# Reshaping a nanobody against a She9 / Mdm33 family protein

Target, a Ruminococcus sp. She9 / Mdm33 family protein or one domain of it: MDYEYYYNNAKNRYYDACSEINSKENRISELRNEKKRLINDINGYSAEITKYTAALDALEKAVKTRDDVVRSCDKSQSSIEEANVNFSGMVASSNVTAKNLSDVYKTDTRNKINGVYEQLNLKKSSLNTKIAELKRQKSDSETALSLRESEIRNANSDIGYWESVKHNSSIDMEYYKKKMEEDT

Starting nanobody: QVQLVESGGGLVQAGGSLRLSCAASGRTISSLTMAWFRQAPGKEREFVAAVSRGGKPHYADSVKGRFTISRDNAKNTVFLQMNSLKPEDTAVYYCAAPDNGGPGFAPPGYDYWGQGTQVTVSS

The predicted pose of the binder on its target:
Amino acid sequence: MDYEYYYNNAKNRYYDACSEINSKENRISELRNEKKRLINDINGYSAEITKYTAALDALEKAVKTRDDVVRSCDKSQSSIEEANVNFSGMVASSNVTAKNLSDVYKTDTRNKINGVYEQLNLKKSSLNTKIAELKRQKSDSETALSLRESEIRNANSDIGYWESVKHNSSIDMEYYKKKMEEDT
Amino acid sequence: QVQLVESGGGLVQAGGSLRLSCAASGRTISSLTMAWFRQAPGKEREFVAAVSRGGKPHYADSVKGRFTISRDNAKNTVFLQMNSLKPEDTAVYYCAAPDNGGPGFAPPGYDYWGQGTQVTVSS
């Protein structure tokens, strides 16, 4: 039995395990820093999603108000047209002026309302696109965070293994050192 | 926690072969180094072979090239294929496992032991 061979083998295993533990501890430190950055990013995306969702809700209320205004304007226009018909037997210049005012209201008011509606719809579309992109970015960061957490768990499990290698190597070193002493 | 049962021992002529099995129960062995030791009459128990959790084998110099240790984690079993047997290989063969998975060559590093199986190599 070559006791010196087994002692030196155990000594090498011990120091290799120390090196592995140190490497894993350094990797865990790096992963914890990466987690911190990802958590900050996720919190930032969540705050922006909340902000833009509130803006979208306000915009949707404005669209409902615009729809109510359009219905009210259409109702008022119908009343004006009905009044013009009721007074059709009056002086012709009065009928021409009322018809001209009705035509101007119909065209100018509708164009302005439609212009506002188009602007609201463009803003609504822009907000929805922004919210979707922020949700995608948040989801990507959450996936990356989960991966870092899994890597830390694996590195901790590996440290546990290498601690057992240190322990068993220490037992071997002590045993074969004693055997070499007895052999002399 | 871990129970180990050896089998496959017996009487064999010099130059012959035997295959030892060690069935483990109570715990899966996939995370453990598993080892074979042997004890001849009037001698101390000595290291024969070990297989790490990753399947890396280690052998005593006296058996290197003749013995092959292997593991089947699905069957929770360790094997020792012994070829070109010599009368000096006559011993009780023990399967051993530690509480933790690191490789070791010394008996004090092993916490669980089987009952042993006799291997006798004649002439």

The site is mostly helical. The nanobody's CDR3 lies along target R13, V165, N168, D172, Y175 and Y176, while CDR2 reaches target D158 and Y161. Numbering is sequential along each chain, not by an antibody scheme.

All structures and outcomes here are computed, and none has been checked by experiment. Each step makes replacements in the nanobody's best design so far, the parent.

## Step 1: P103A and G104L

Problem: In CDR3, P103 rests on target V165 and hydrogen-bonds through its backbone to target R13. G104 grazes target R13 and D172. What do alanine and leucine change?

Solution: The pair is expected to enhance affinity and becomes the parent. A103 keeps the bond and leans on R13, while L104 covers target N168 and I171, plausibly burying nonpolar surface. Binder N100 gains a hydrogen bond to N168, and binder G102 loses one to target S164.

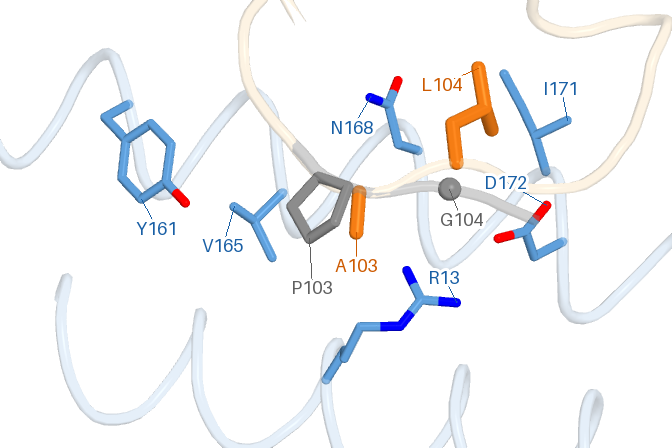
P103A and G104L near target R13, N168 and I171, with old side chains gray, new ones orange and target residues blue. In every panel, a dashed line is a polar contact in that particular model; the description keeps to bonds found in a majority of the models.

## Step 2: L104Y and A106L

Problem: L104 covers target N168 and I171. A106 sits against target D172 and Y175, its backbone bonded to D172. How do larger residues fare?

Solution: They are predicted to destabilize the complex severely. No reliable binding mode emerges, and crowding at either position is possible.

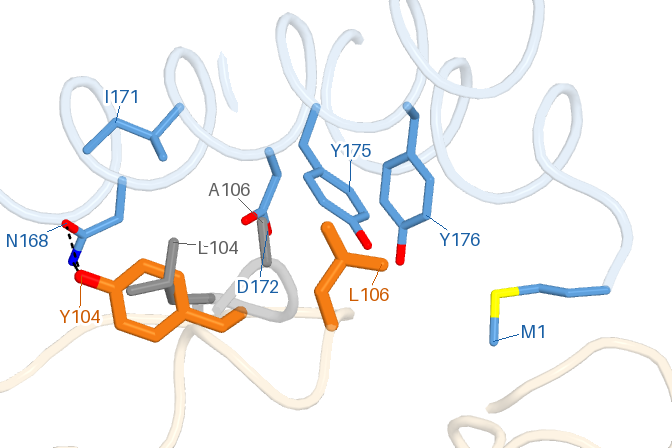
L104Y and A106L near target I171, D172 and Y175.

## Step 3: G102K and A106Q

Problem: The backbones of G102 and A106 bond to target N168 and D172, respectively. What happens with long polar side chains here?

Solution: Affinity is expected to fall sharply, and the nanobody's placement becomes uncertain. Such close backbone approaches may leave little room.

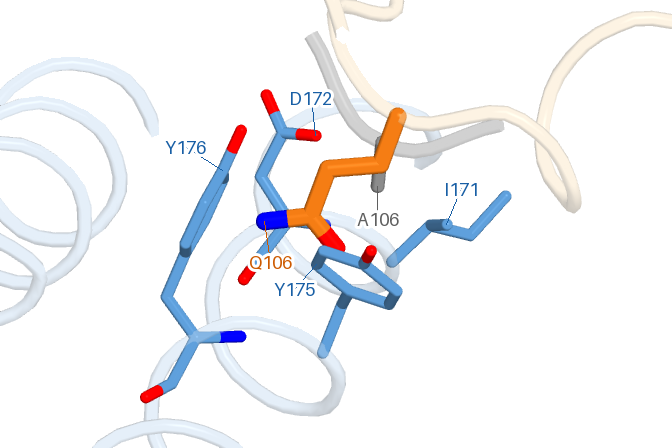
A106Q, overlaid on the parent's pose, near target D172 and Y175.

## Step 4: Y59E, P108L and G109P

Problem: Y59 in CDR2 brushes target Y6. In CDR3, P108 rests on target Y175 and G109 skims target I171. What follows from replacing all three?

Solution: The trio is predicted to be very damaging, leaving no dependable pose. Moving a proline could reshape CDR3, but the effects cannot be separated.

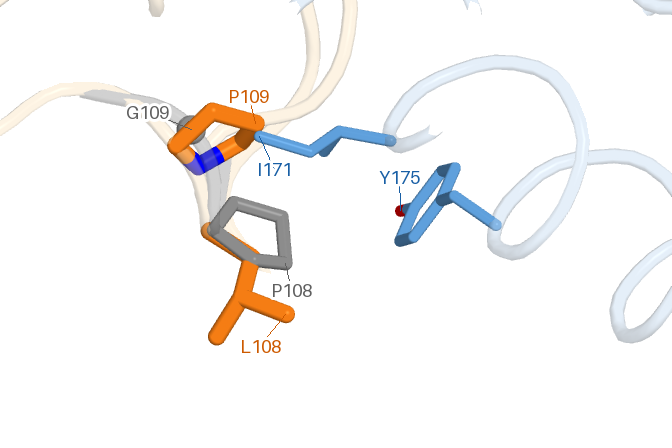
P108L and G109P, overlaid on the parent's pose, near target I171 and Y175.

## Step 5: F105Y and A106Y

Problem: F105 nestles against target Y6 and Y176, and A106 against target D172 and Y175. How do two tyrosines suit this aromatic patch?

Solution: Strong destabilization is predicted, with no clear docking. The hydroxyl at 105 or the ring at 106 may not fit.

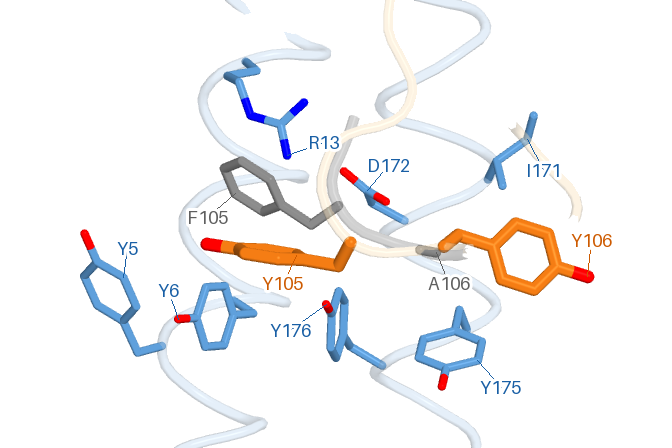
F105Y and A106Y, overlaid on the parent's pose, near target Y6, Y175 and Y176.

## Step 6: G54R

Problem: G54 in CDR2 makes no consistent contact with the target. What does arginine do here?

Solution: It is expected to reduce affinity greatly in this parent. The pose is unresolved, so contacts offer no explanation.

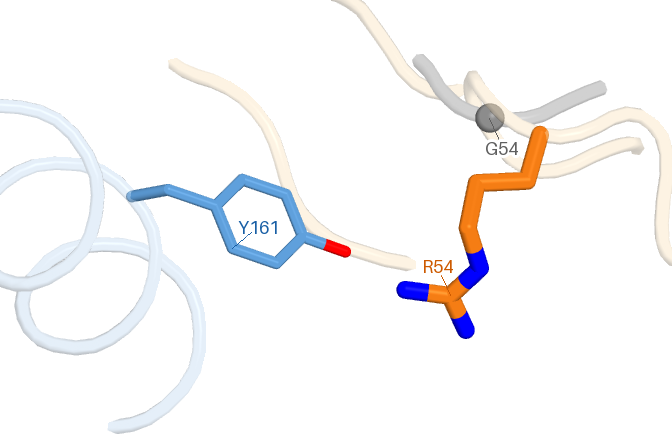
G54R near target Y161.

## Step 7: G54R, G55Y and N100D

Problem: Neither CDR2 glycine holds the target, while N100 in CDR3 touches target S164 and bonds to target N168. How does this combination compare?

Solution: It is predicted to be highly damaging despite new contacts. R54 forms a salt bridge with target D158 and lies on target Y161, Y55 meets target R13, W162 and V165, and D100 bonds to S164 and N168. Binder A103 no longer leans on R13, but the contacts hardly account for so large a loss.

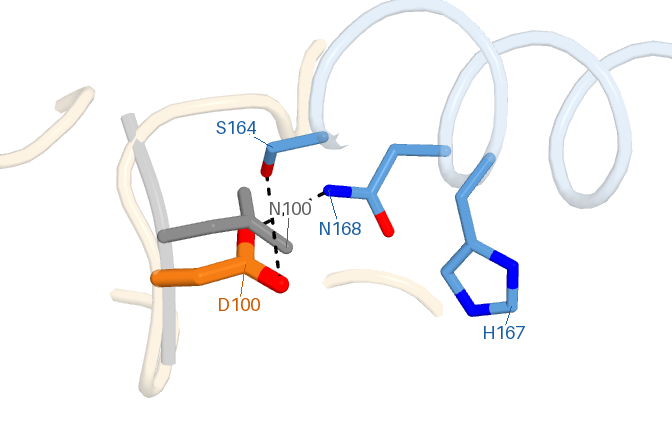
N100D near target S164, H167 and N168.

## Step 8: N100D

Problem: N100 hydrogen-bonds to target N168. What does aspartate do on its own?

Solution: A steep drop in affinity is expected, with no trustworthy pose. A negative charge may be costly to bury where a neutral amide sat.

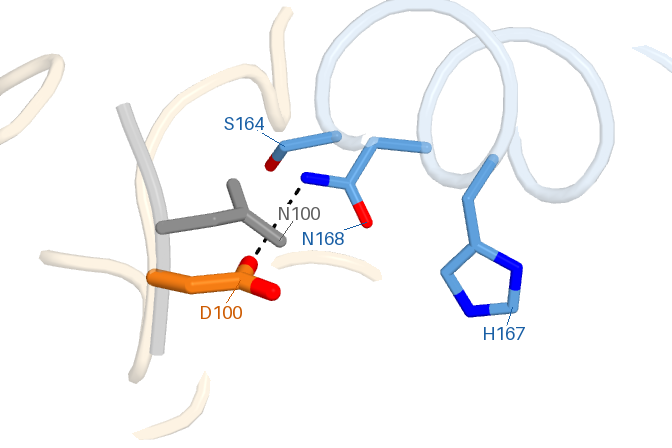
N100D beside target S164 and N168.

## Step 9: P98A and L104Q

Problem: P98 in CDR3 has no lasting target contact, whereas L104 covers target N168 and I171. What do alanine and glutamine bring?

Solution: Together they are predicted to destabilize the complex badly, and docking is ambiguous. A looser loop or weaker nonpolar contact could be responsible.

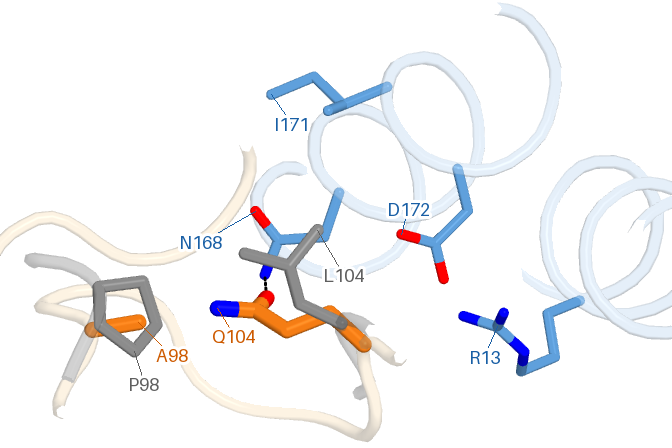
P98A and L104Q, with target N168 and I171.

## Step 10: A103R

Problem: A103 leans on target R13 and bonds to it through the backbone. How does arginine compare?

Solution: The replacement is predicted to be severely damaging, and no convincing pose remains. Extra bulk and a positive charge beside R13 are plausible causes.

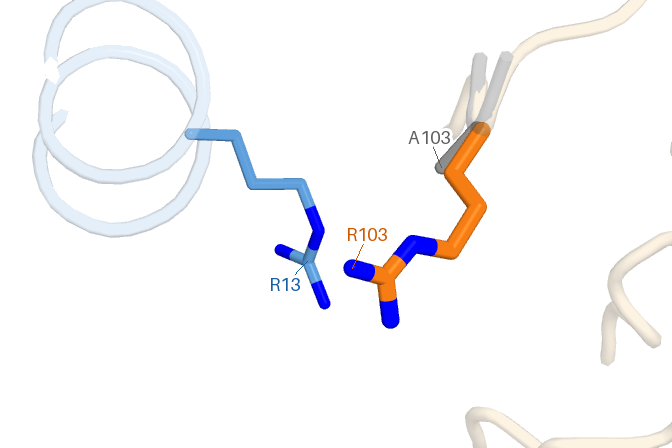
A103R beside target R13.

## Step 11: G55Y

Problem: G55 has no steady partner on the target. What does tyrosine alone do?

Solution: In this parent it is expected to reduce affinity markedly. Without a settled pose, the reason is unknown.

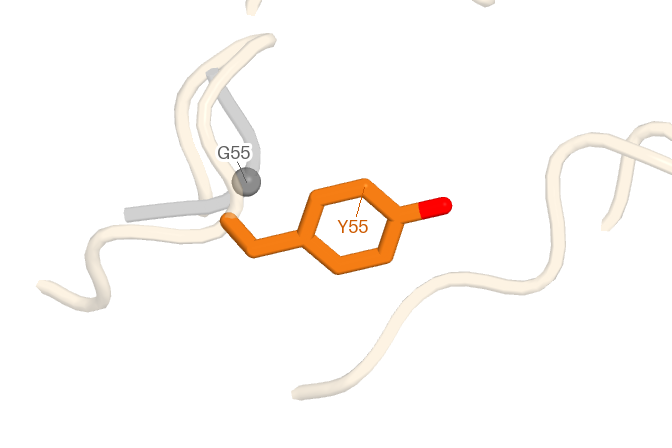
G55Y, with no target residue close enough to draw.

## Step 12: Y59G

Problem: Y59 only brushes target Y6. What happens when its side chain goes?

Solution: Removing it is predicted to stabilize the complex, and this design becomes the parent. G59 still only skims Y6, but binder H58 now rests on target Y5 and hydrogen-bonds to Y6, and binder F105 reaches target R13. Losing the ring may let these residues settle closer.

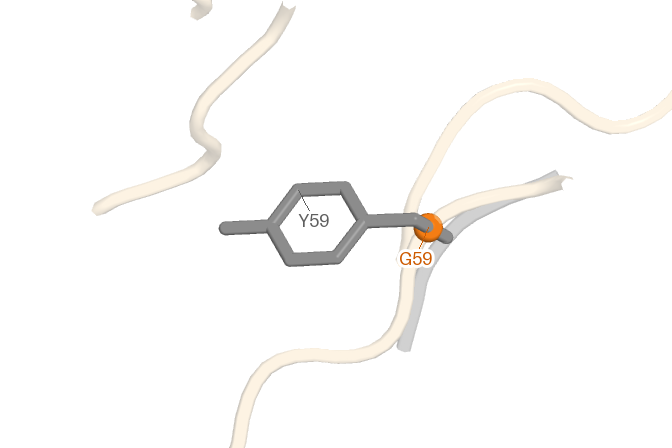
Y59G, with no target residue within drawing range.

## Step 13: G54R and N100D

Problem: G54 still lacks a regular contact, and N100 still engages target S164 and N168. How do arginine and aspartate fare in the new parent?

Solution: Affinity is expected to decline heavily, with the pose in doubt. Given step 8, aspartate is a reasonable suspect.

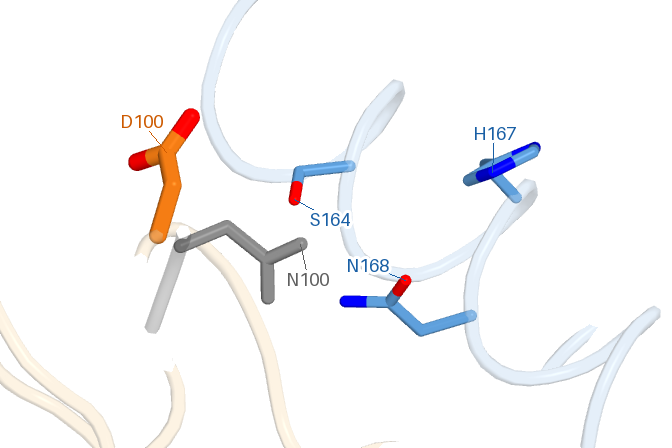
N100D next to target S164, H167 and N168.

## Step 14: G54R, G55Y and G101T

Problem: G54 and G55 have no stable contacts, and G101 in CDR3 grazes target Y161. What does this trio do?

Solution: It is predicted to be advantageous and is carried forward as the parent. R54 pairs with acidic target D158 and lies on Y161, while Y55 hydrogen-bonds to target N9 and rests on target R13. Binder R53 gains a backbone bond to Y161, and T101 makes only glancing contacts. Unlike step 7, this design has G59, N100 and T101, so the CDR2 pair's value seems to depend on its surroundings.

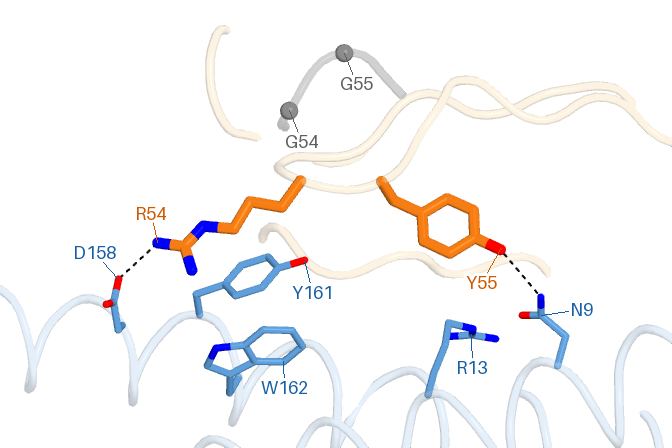
G54R and G55Y near target N9, R13, D158 and Y161.

## Step 15: R53L, G102A and A103F

Problem: R53 lies on target Y161 and bonds to it. G102 bonds to target N168, and A103 leans on target R13. What do more hydrophobic residues offer?

Solution: They are predicted to destabilize the complex greatly. L53 loses its hold, and F103 keeps only the backbone bond to R13. Binder Y55 trades target N9 and R13 for a bond to Y161, and binder F47 leaves target Y6. These losses probably outweigh A102's new contact with target S164 and V165.

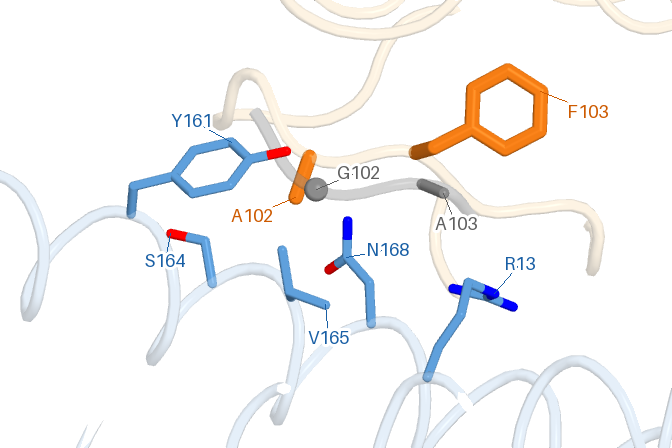
G102A and A103F near target R13, S164, V165 and N168.

## Step 16: G102Y and A106G

Problem: G102 bonds to target N168, while A106 sits against target D172, Y175 and Y176. What if one grows and the other shrinks?

Solution: The pair is expected to reduce affinity drastically, and no credible pose appears. Crowding at 102 or the lost methyl at 106 could explain it.

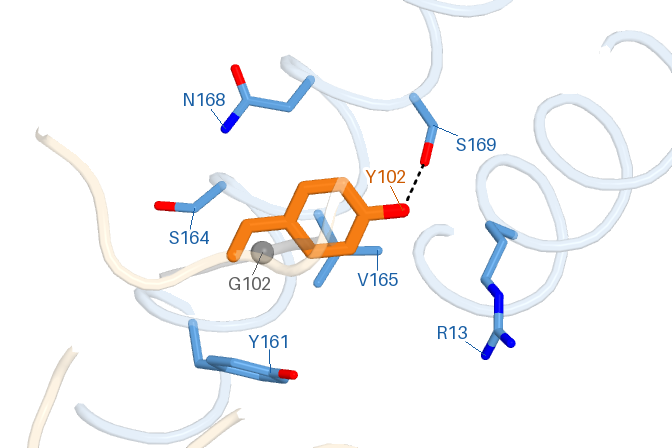
G102Y near target S164, V165 and N168.

## Step 17: A106Y

Problem: A106 lies against target D172, Y175 and Y176. How does tyrosine fare as the only replacement?

Solution: It is predicted to be very damaging, with no well-defined pose. The space that holds a methyl group is probably too small for a ring.

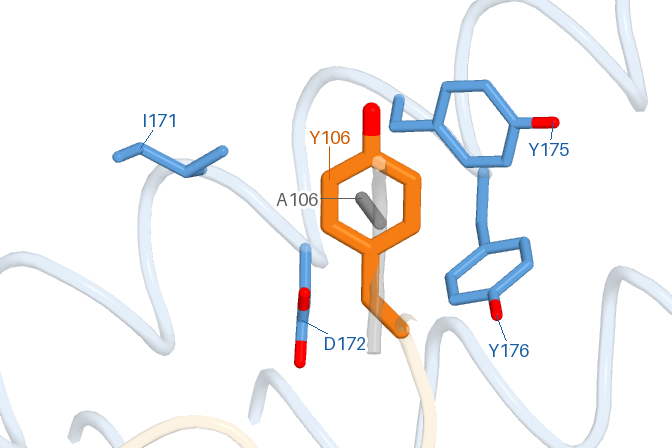
A106Y near target D172, Y175 and Y176.

## The resulting design

The best design comes from step 14 and carries G54R, G55Y, Y59G, G101T, P103A and G104L. Its predicted affinity is far better than the start's, though the modelled interface is only moderately certain.

Final sequence: QVQLVESGGGLVQAGGSLRLSCAASGRTISSLTMAWFRQAPGKEREFVAAVSRRYKPHGADSVKGRFTISRDNAKNTVFLQMNSLKPEDTAVYYCAAPDNTGALFAPPGYDYWGQGTQVTVSS

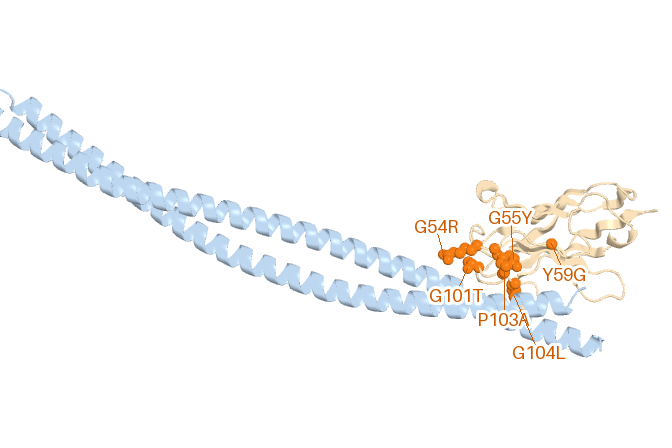
The final complex, with the target pale blue, the nanobody pale orange and the changed side chains as orange spheres.

## What this target wants

The predictions favor a CDR3 that lies close to the helices, with backbone bonds to target R13, N168, D172 and Y176. That means small residues at binder 102, 103 and 106 and a neutral amide at 100. Leucine at 104 covers target I171, phenylalanine at 105 meets target Y6 and Y176, and prolines at 107 and 108 rest on target Y175.

In CDR2, they favor glycine at 59, with binder H58 against target Y5 and Y6 and binder R53 on target Y161. Arginine at 54 complements target D158, and tyrosine at 55 meets target N9 and R13, but this pair is favored only alongside G59, N100 and T101. Framework E44 retains a salt bridge with target K179.

The models argue against aspartate at 100, arginine at 103 and tyrosine at 106. More tentatively, since these were tested only in combination, they discourage enlarging 102, making 104 polar or moving the CDR3 prolines.